# Side-chain substitutions at a nanobody interface with a sulfur carrier protein

A surface that mixes greasy side chains with charged groups and exposed backbone poses a chemical problem: a binder must cover the nonpolar parts without depriving the polar ones of hydrogen bonds. The target here was such a surface, on the molybdopterin synthase sulfur carrier subunit from Bacteroidota, and the binder was a 122-residue nanobody. All structures and binding effects were computed, and none was measured experimentally.

Target sequence: MKAEVRVLYFGAAQEATGKSEETIMAADTASLRNQLISRYPALKQIPFRMALNRTLLKGDSGLQKSDTIAIMPPFQGG

Starting nanobody: QVQLQESGGGLVQAGGSLRLSCAVSGSIFSILVTDWYRQAPGKQRELVASLHSSGITFYADSVKGRFTITRDNAKNTVYLQMNSLKPEDTAVYYCHAFVRLSPDRGTGYGYWGQGTQVTVSS

In silico complex, binder last:
């Protein structure tokens, strides 16, 4: 049910977590999002998107072992 | 002391190319992520491209297919190849590096360069 996935942090998510990557056990992207916000409260203030295996997610998806999830804050104007 | 120095900016006609360089110097253990940001007059700074130490890259939609981020680990230098430049790409471009300062700490720290001007004329 839960899978071991690799989470990569980009942009402001790096400062919010203090990390470039970590491994997390999660069954799907919705539960992963909740775990990340619980673990790193600063992420609540950053509207971030997820990419699963380099594909930007439009909705929630199940996770498999060795999946890679990228945490990408939106590119803001300027 | 970690320092980032950008170079390679300048004036170029629309459709042209430029290659930006960012040299990372100082006492660091490893570079975790390297990024290029840009800031146009009157706008907020935006993330343009990122290169994670795993080799995974991300690009802003506005530059995808035209810009390429690469890194030469032997020189601790990050490059942004900018092709098919448009007047909308005019901005100050900033290098940012998220680095690990010692082998004993997993925490990363972000450092910024001073920026290099890119101006694309029509």
């Amino acid at each position: 049910m839960k899978a071991e996935v690799r989470v990569l942090y980009f942009g402001a998510a790096q400062e919010a977590t203090g990390k470039s990557e970590e491994t997390i056990m999660a069954a799907d992207t919705a539960s992963l999002r909740n775990q990340l916000i619980s673990r790193y409260p600063a992420l609540k203030q950053i509207p971030f998107r997820m990419a699963l295996n380099r594909t930007l997610l439009k909705g929630d998806s199940g996770l498999q072992k060795s999946d890679t999830i990228a945490i990408m804050p939106p590119f803001q104007g300027g | 002391q970690v320092q980032l120095q950008e170079s390679g900016g300048g004036l170029v006609q629309a459709g042209g190319s430029l290659r930006l360089s960012c040299a990372v110097s100082g006492s660091i253990f490893s570079i975790l992520v390297t990024d290029w940001y840009r800031q146009a007059p009157g706008k907020q700074r935006e993330l343009v491209a990122s290169l994670h130490s795993s080799g995974i890259t991300f690009y802003a939609d506005s530059v995808k297919g035209r810009f390429t981020i690469t890194r030469d680990n032997a020189k601790n230098t990050v490059y942004l190849q900018m092709n098919s430049l448009k007047p909308e790409d005019t901005a100050v471009y900033y290098c940012h590096a998220f680095v690990r300062l010692s082998p004993d700490r997993g925490t990363g720290y972000g450092y910024w360069g001073q920026g290099t001007q890119v101006t694309v004329s029509s």

Numbering runs sequentially along each chain, without an antibody scheme. Initially, the binder's CDR2 lay against the target's Leu8, Phe10 and neighbouring residues, while CDR1 and CDR3 met target Gln14 and Gly18 to Ser20. The framework reached the target's tail around Phe75. Each candidate was built from, and compared with, the best design so far, called the incumbent.

## S54K + G110D

This pair of substitutions was expected to hurt binding. The binder's Ser54 (CDR2) had grazed target Arg6 and Leu8, and its Gly110 (CDR3) target Glu15. The candidate could not be placed reliably. Each new charge lay near a like charge, so repulsion was a plausible cause.

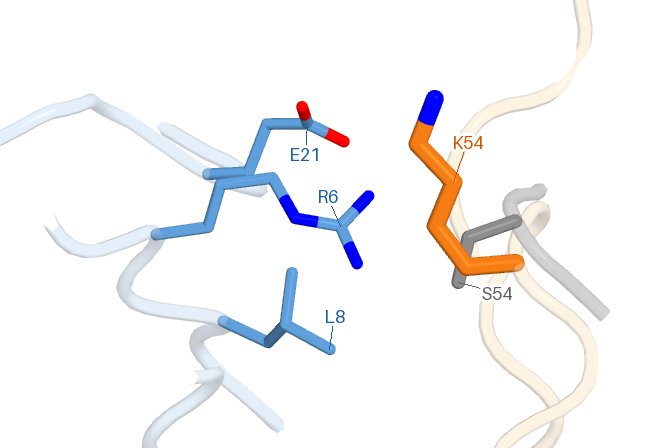
S54K near target Arg6, Leu8 and Glu21, with the old side chain gray, the new one orange and target residues blue. In every panel, a dashed line is a polar contact in that particular model; some don't hold up in repeat predictions, and the text doesn't count them.

## I56Y + G106S

The candidate carrying I56Y + G106S was expected to be a stronger binder, and became the incumbent. In CDR2, Ile56 had touched target Leu8 and Arg54; tyrosine kept both and added Phe10, Thr68 and Ala70. Target Phe10 also gained binder Val33 as a neighbour and lost Phe58. CDR3 position 106 stayed at the fringe of target Gly18. The broad ring seemed the likelier contributor, although neither substitution was tested alone.

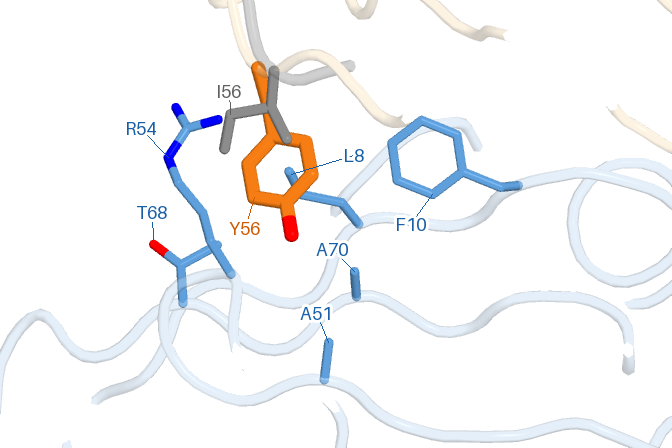
I56Y with target Leu8, Phe10, Ala51, Arg54, Thr68 and Ala70.

## G55Y + F98L

G55Y + F98L was expected to hurt greatly, and no dependable complex emerged. The binder's Phe98 (CDR3) had covered target Gln14, Gly18, Lys19 and Ser20, whereas Gly55 (CDR2) only brushed target Arg54. Leucine may have covered too little, or tyrosine may have strained the loop.

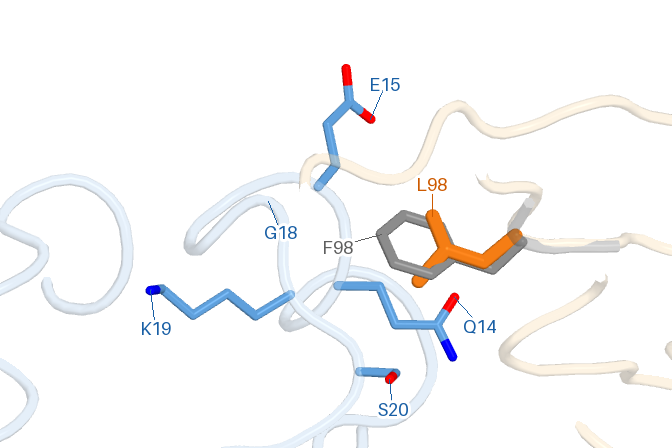
F98L laid onto the earlier pose, beside target Gln14, Glu15 and Gly18 to Ser20.

## L32V + H52I

With L32V + H52I, a much weaker binder was expected, and the binding mode became uncertain. The incumbent's His52 (CDR2) lay against target Leu8 and Phe10 while hydrogen-bonding to Glu21 and the Ser20 backbone. An isoleucine side chain cannot make such bonds. Shortening binder Leu32 (CDR1), which rested on target Ser20, may have added to the loss.

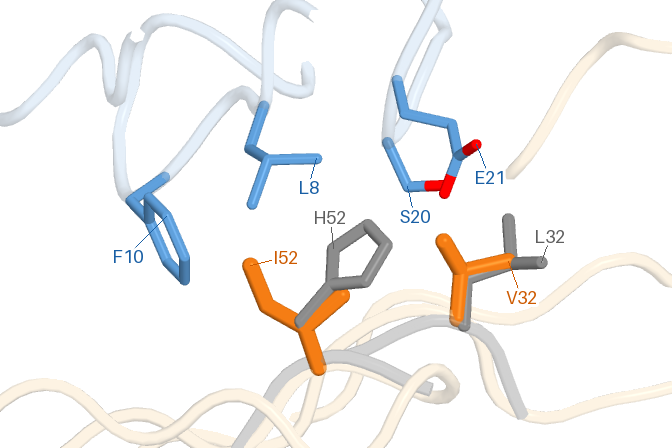
H52I and L32V laid onto the earlier pose, with target Leu8, Phe10, Ser20 and Glu21.

## H52L + Y56S

These substitutions were expected to hurt severely, leaving no trustworthy pose. Leucine removed the polar groups that binder His52 had offered target Ser20 and Glu21, and serine removed the Tyr56 ring from the patch around target Leu8. Either loss could have been responsible.

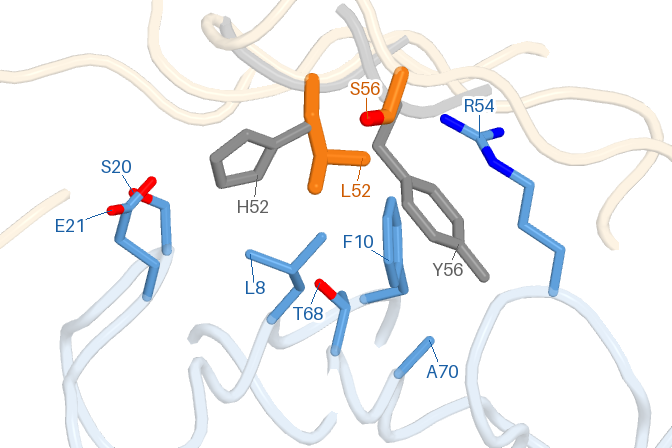
H52L and Y56S laid onto the earlier pose, with target Leu8, Phe10, Ser20, Glu21 and Arg54.

## H52N + T107I

H52N + T107I was expected to leave binding essentially unchanged, so the incumbent stayed. Like histidine, the binder's Asn52 touched target Phe10 and hydrogen-bonded to the Ser20 backbone, and it added a bond to the Tyr9 backbone. CDR3 position 107 remained marginal, moving from target Gly18 to Glu15.

The pose shifted: binder Arg45 and Leu47 formed backbone hydrogen bonds with the target's tail, while Leu32 left target Ser20 and Tyr56 left target Arg54 and Thr68. The result suggested that hydrogen bonding at position 52 mattered more than the ring itself.

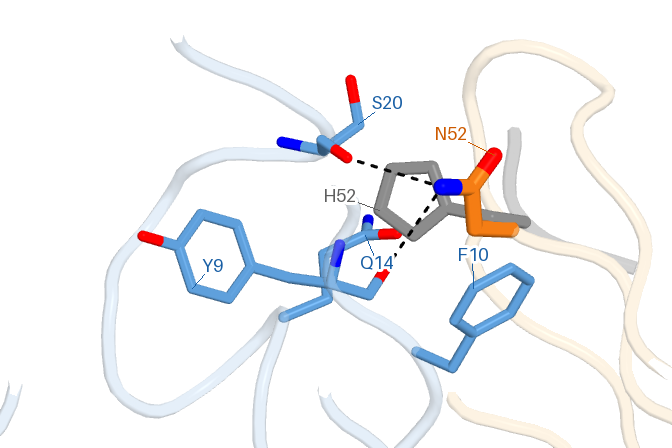
H52N with the old binder laid onto the new pose, near target Tyr9, Phe10, Gln14 and Ser20.

## S106N

S106N alone was expected to help, and this candidate became the incumbent. The contacts did not explain why: both side chains at this CDR3 position scarcely reached target Gly18, and binder Val33 lost its contact with target Phe10.

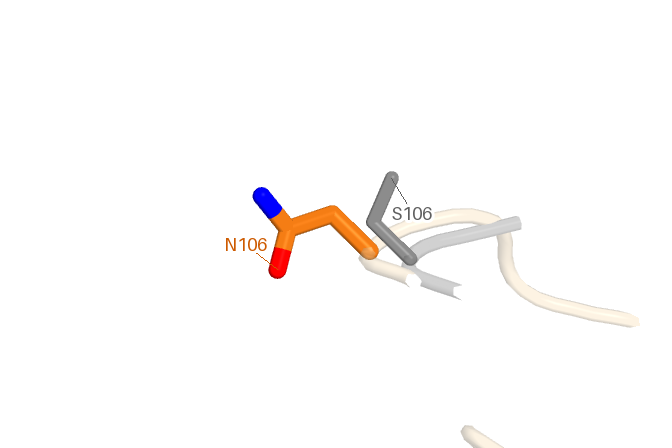
S106N, with no target residue close enough to be drawn.

## F58H + G108R

A far weaker binder was expected from F58H + G108R, which lacked a credible pose. In the incumbent, Phe58 (CDR2) lay on the nonpolar target residues Phe10, Met72 and Pro73, and Gly108 (CDR3) made a backbone hydrogen bond with target Gly18. Histidine may have been too polar for the former site, or arginine too bulky for the latter.

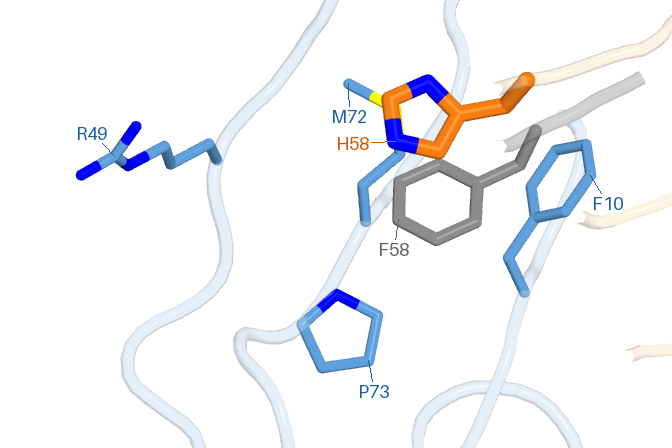
F58H with target Phe10, Arg49, Met72 and Pro73.

## F58T + F98H

This combination was expected to hurt badly, and its placement was unreliable. Threonine offered less nonpolar surface than binder Phe58 to target Phe10 and Met72, while histidine put a smaller, polar ring where binder Phe98 had covered target Gln14 and Gly18 to Ser20. Their effects could not be separated.

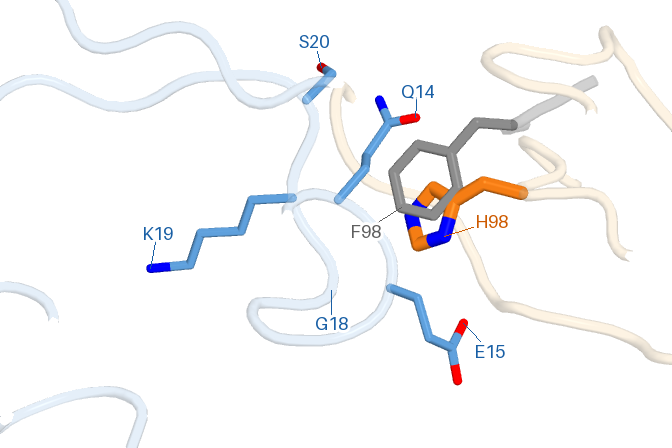
F98H with target Gln14, Glu15 and Gly18 to Ser20.

## Y56G + T57N

The Y56G + T57N candidate was expected to be a much weaker binder, with no settled pose. Glycine erased the side chain that had spanned the target's strand surface. Binder Thr57 (CDR2) had only skimmed target Arg54, so the missing ring was the more probable cause.

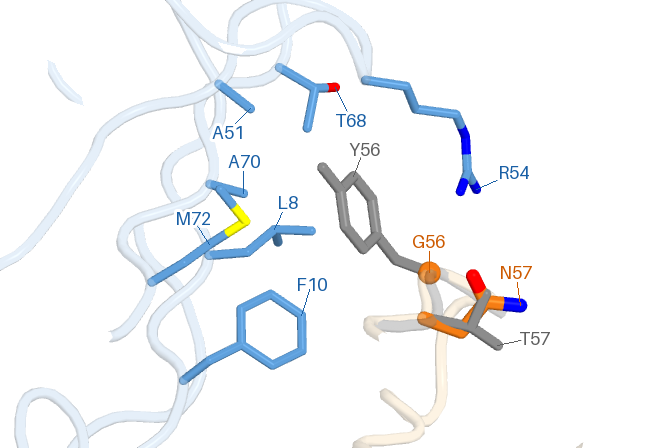
Y56G and T57N laid onto the earlier pose, near target Leu8, Phe10, Arg54, Thr68, Ala70 and Met72.

## F98T

By itself, F98T was expected to hurt greatly, and the complex was no longer predicted with confidence. This isolated the importance of binder Phe98. Short, branched threonine presumably could not replace a flat ring lying across target Gln14 and Gly18 to Ser20.

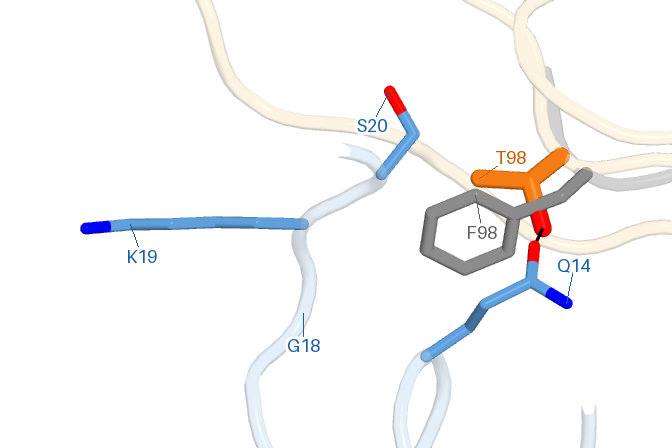
F98T with target Gln14, Gly18, Lys19 and Ser20.

## S50M

S50M was expected to give a far weaker binder, for which no reliable pose was found. The binder's Ser50 (CDR2) already touched target Phe10. Although methionine generally suits aromatic neighbours, there was probably no room for it here.

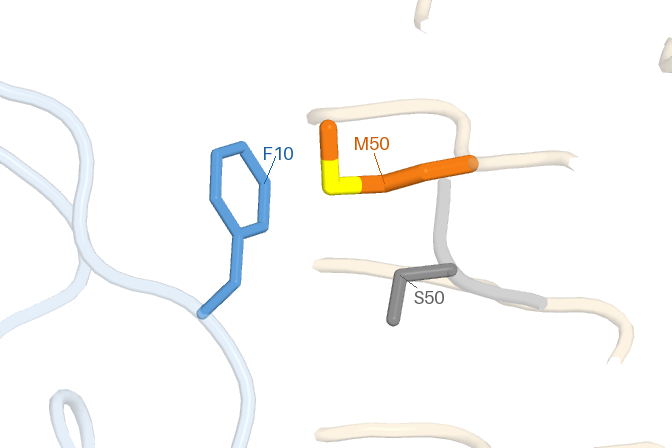
S50M beside target Phe10.

## H52L + F58W

Together, H52L + F58W were expected to hurt heavily, leaving the binder's position unresolved. Leucine again gave up the hydrogen bonds of binder His52, and tryptophan may have crowded target Phe10, Met72 and Pro73, where binder Phe58 had fitted.

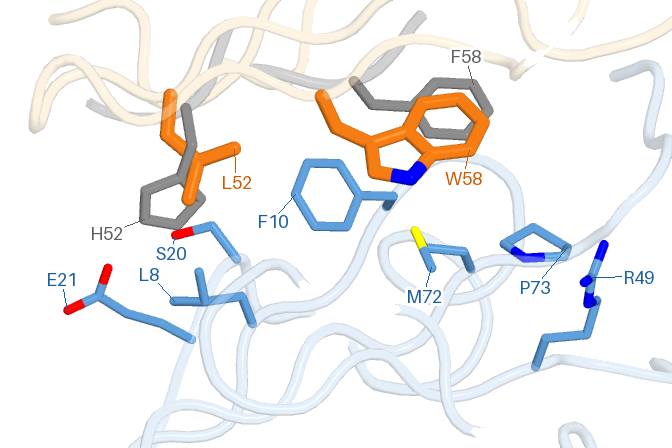
H52L and F58W with target Leu8, Phe10, Ser20, Glu21, Met72 and Pro73.

## G55S + F98L

A much weaker binder was expected with G55S + F98L, and no convincing complex formed. The substitution at binder position 55, near target Arg54, was milder than the earlier tyrosine. That pointed toward loss of the binder's Phe98 ring from target Gln14 and Gly18 to Ser20, although a need for glycine at 55 was not excluded.

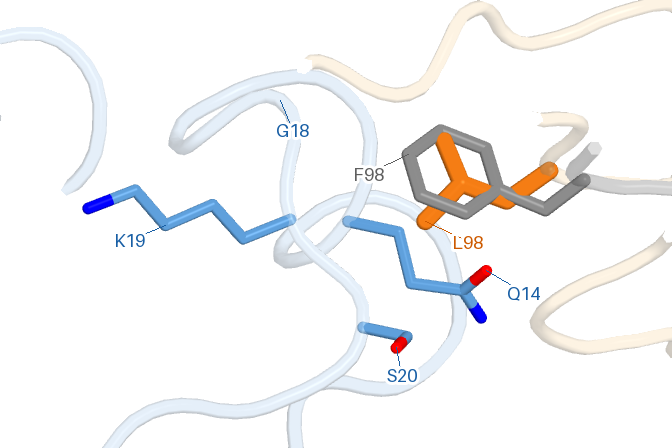
F98L with target Gln14, Gly18, Lys19 and Ser20.

## D35S + F58L

D35S + F58L was expected to help greatly, and both substitutions entered the incumbent. The binder's Leu58 kept target Phe10 and Met72 but released Pro73. In CDR1, Asp35 had grazed target Gln14, whereas serine made no steady contact. Framework Leu47 and Ala60 gained contacts with target Phe75, and binder His52 lost its hydrogen bond to target Glu21.

A smaller hydrophobic residue may have let the surfaces settle together, or removing aspartate may have spared the cost of partly burying a charge. Neither substitution could be credited alone.

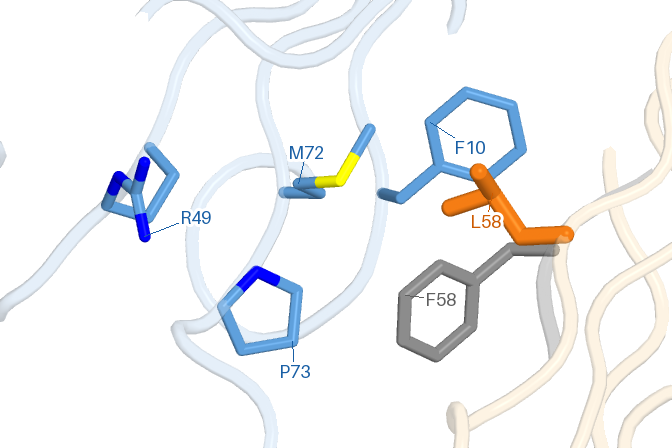
F58L with target Phe10, Arg49, Met72 and Pro73.

## L32R + Y56E

This candidate was expected to be a weaker binder. Its Arg32 kept the contact with target Ser20, adding a hydrogen bond there and a salt bridge to Glu21. Its Glu56 formed a salt bridge with target Arg54 and still touched Leu8, but lost tyrosine's contacts with Phe10, Thr68 and Ala70. The new ion pairs apparently did not repay the lost packing.

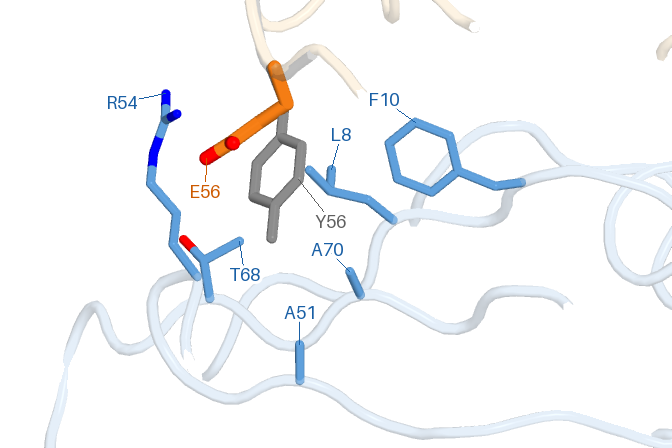
Y56E with target Leu8, Phe10, Ala51, Arg54, Thr68 and Ala70.

## Y56R

Y56R was expected to hurt greatly and yielded no dependable pose. Arginine replaced the binder's ring on the largely nonpolar patch around target Leu8 and Phe10, and brought a positive charge near target Arg54. Poorer packing and repulsion probably both contributed.

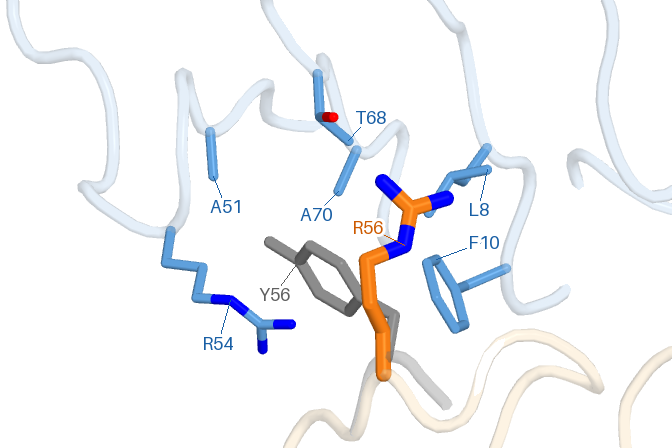
Y56R laid onto the earlier pose, with target Leu8, Phe10, Ala51, Arg54, Thr68 and Ala70.

## The resulting design and the target's preferences

The best design carried D35S + I56Y + F58L + G106N, the last reached through serine. It had a confidently modelled interface and was expected to be a much stronger binder than the starting nanobody.

Final nanobody: QVQLQESGGGLVQAGGSLRLSCAVSGSIFSILVTSWYRQAPGKQRELVASLHSSGYTLYADSVKGRFTITRDNAKNTVYLQMNSLKPEDTAVYYCHAFVRLSPDRNTGYGYWGQGTQVTVSS

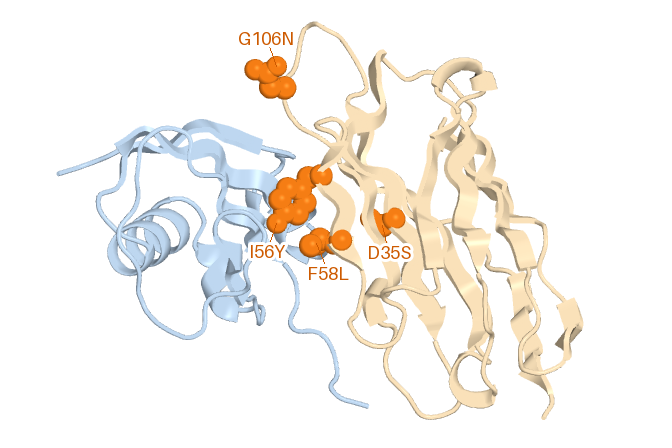
The final complex, with the target pale blue, the binder pale orange and side chains that differ from the start as orange spheres.

The predictions favored a close-fitting CDR2 around the target's Leu8 and Phe10: small serine at binder position 50, a hydrogen-bonding histidine or asparagine at 52, tyrosine at 56, and leucine at 58, accompanied by serine at 35. In CDR3 they favored phenylalanine at 98 and, for unclear reasons, asparagine at 106. Binder Gly108 held the backbone of target Gly18, Leu32 and Val33 supported the interface from CDR1, and Leu47 and Ala60 covered target Phe75.

The clearest things to avoid, each tested alone, were methionine at binder position 50, arginine at 56 and threonine at 98. Paired substitutions also argued, less directly, against aliphatic residues at 52, small or acidic residues at 56, polar or oversized residues at 58, leucine or histidine at 98, and charges placed beside like charges on the target.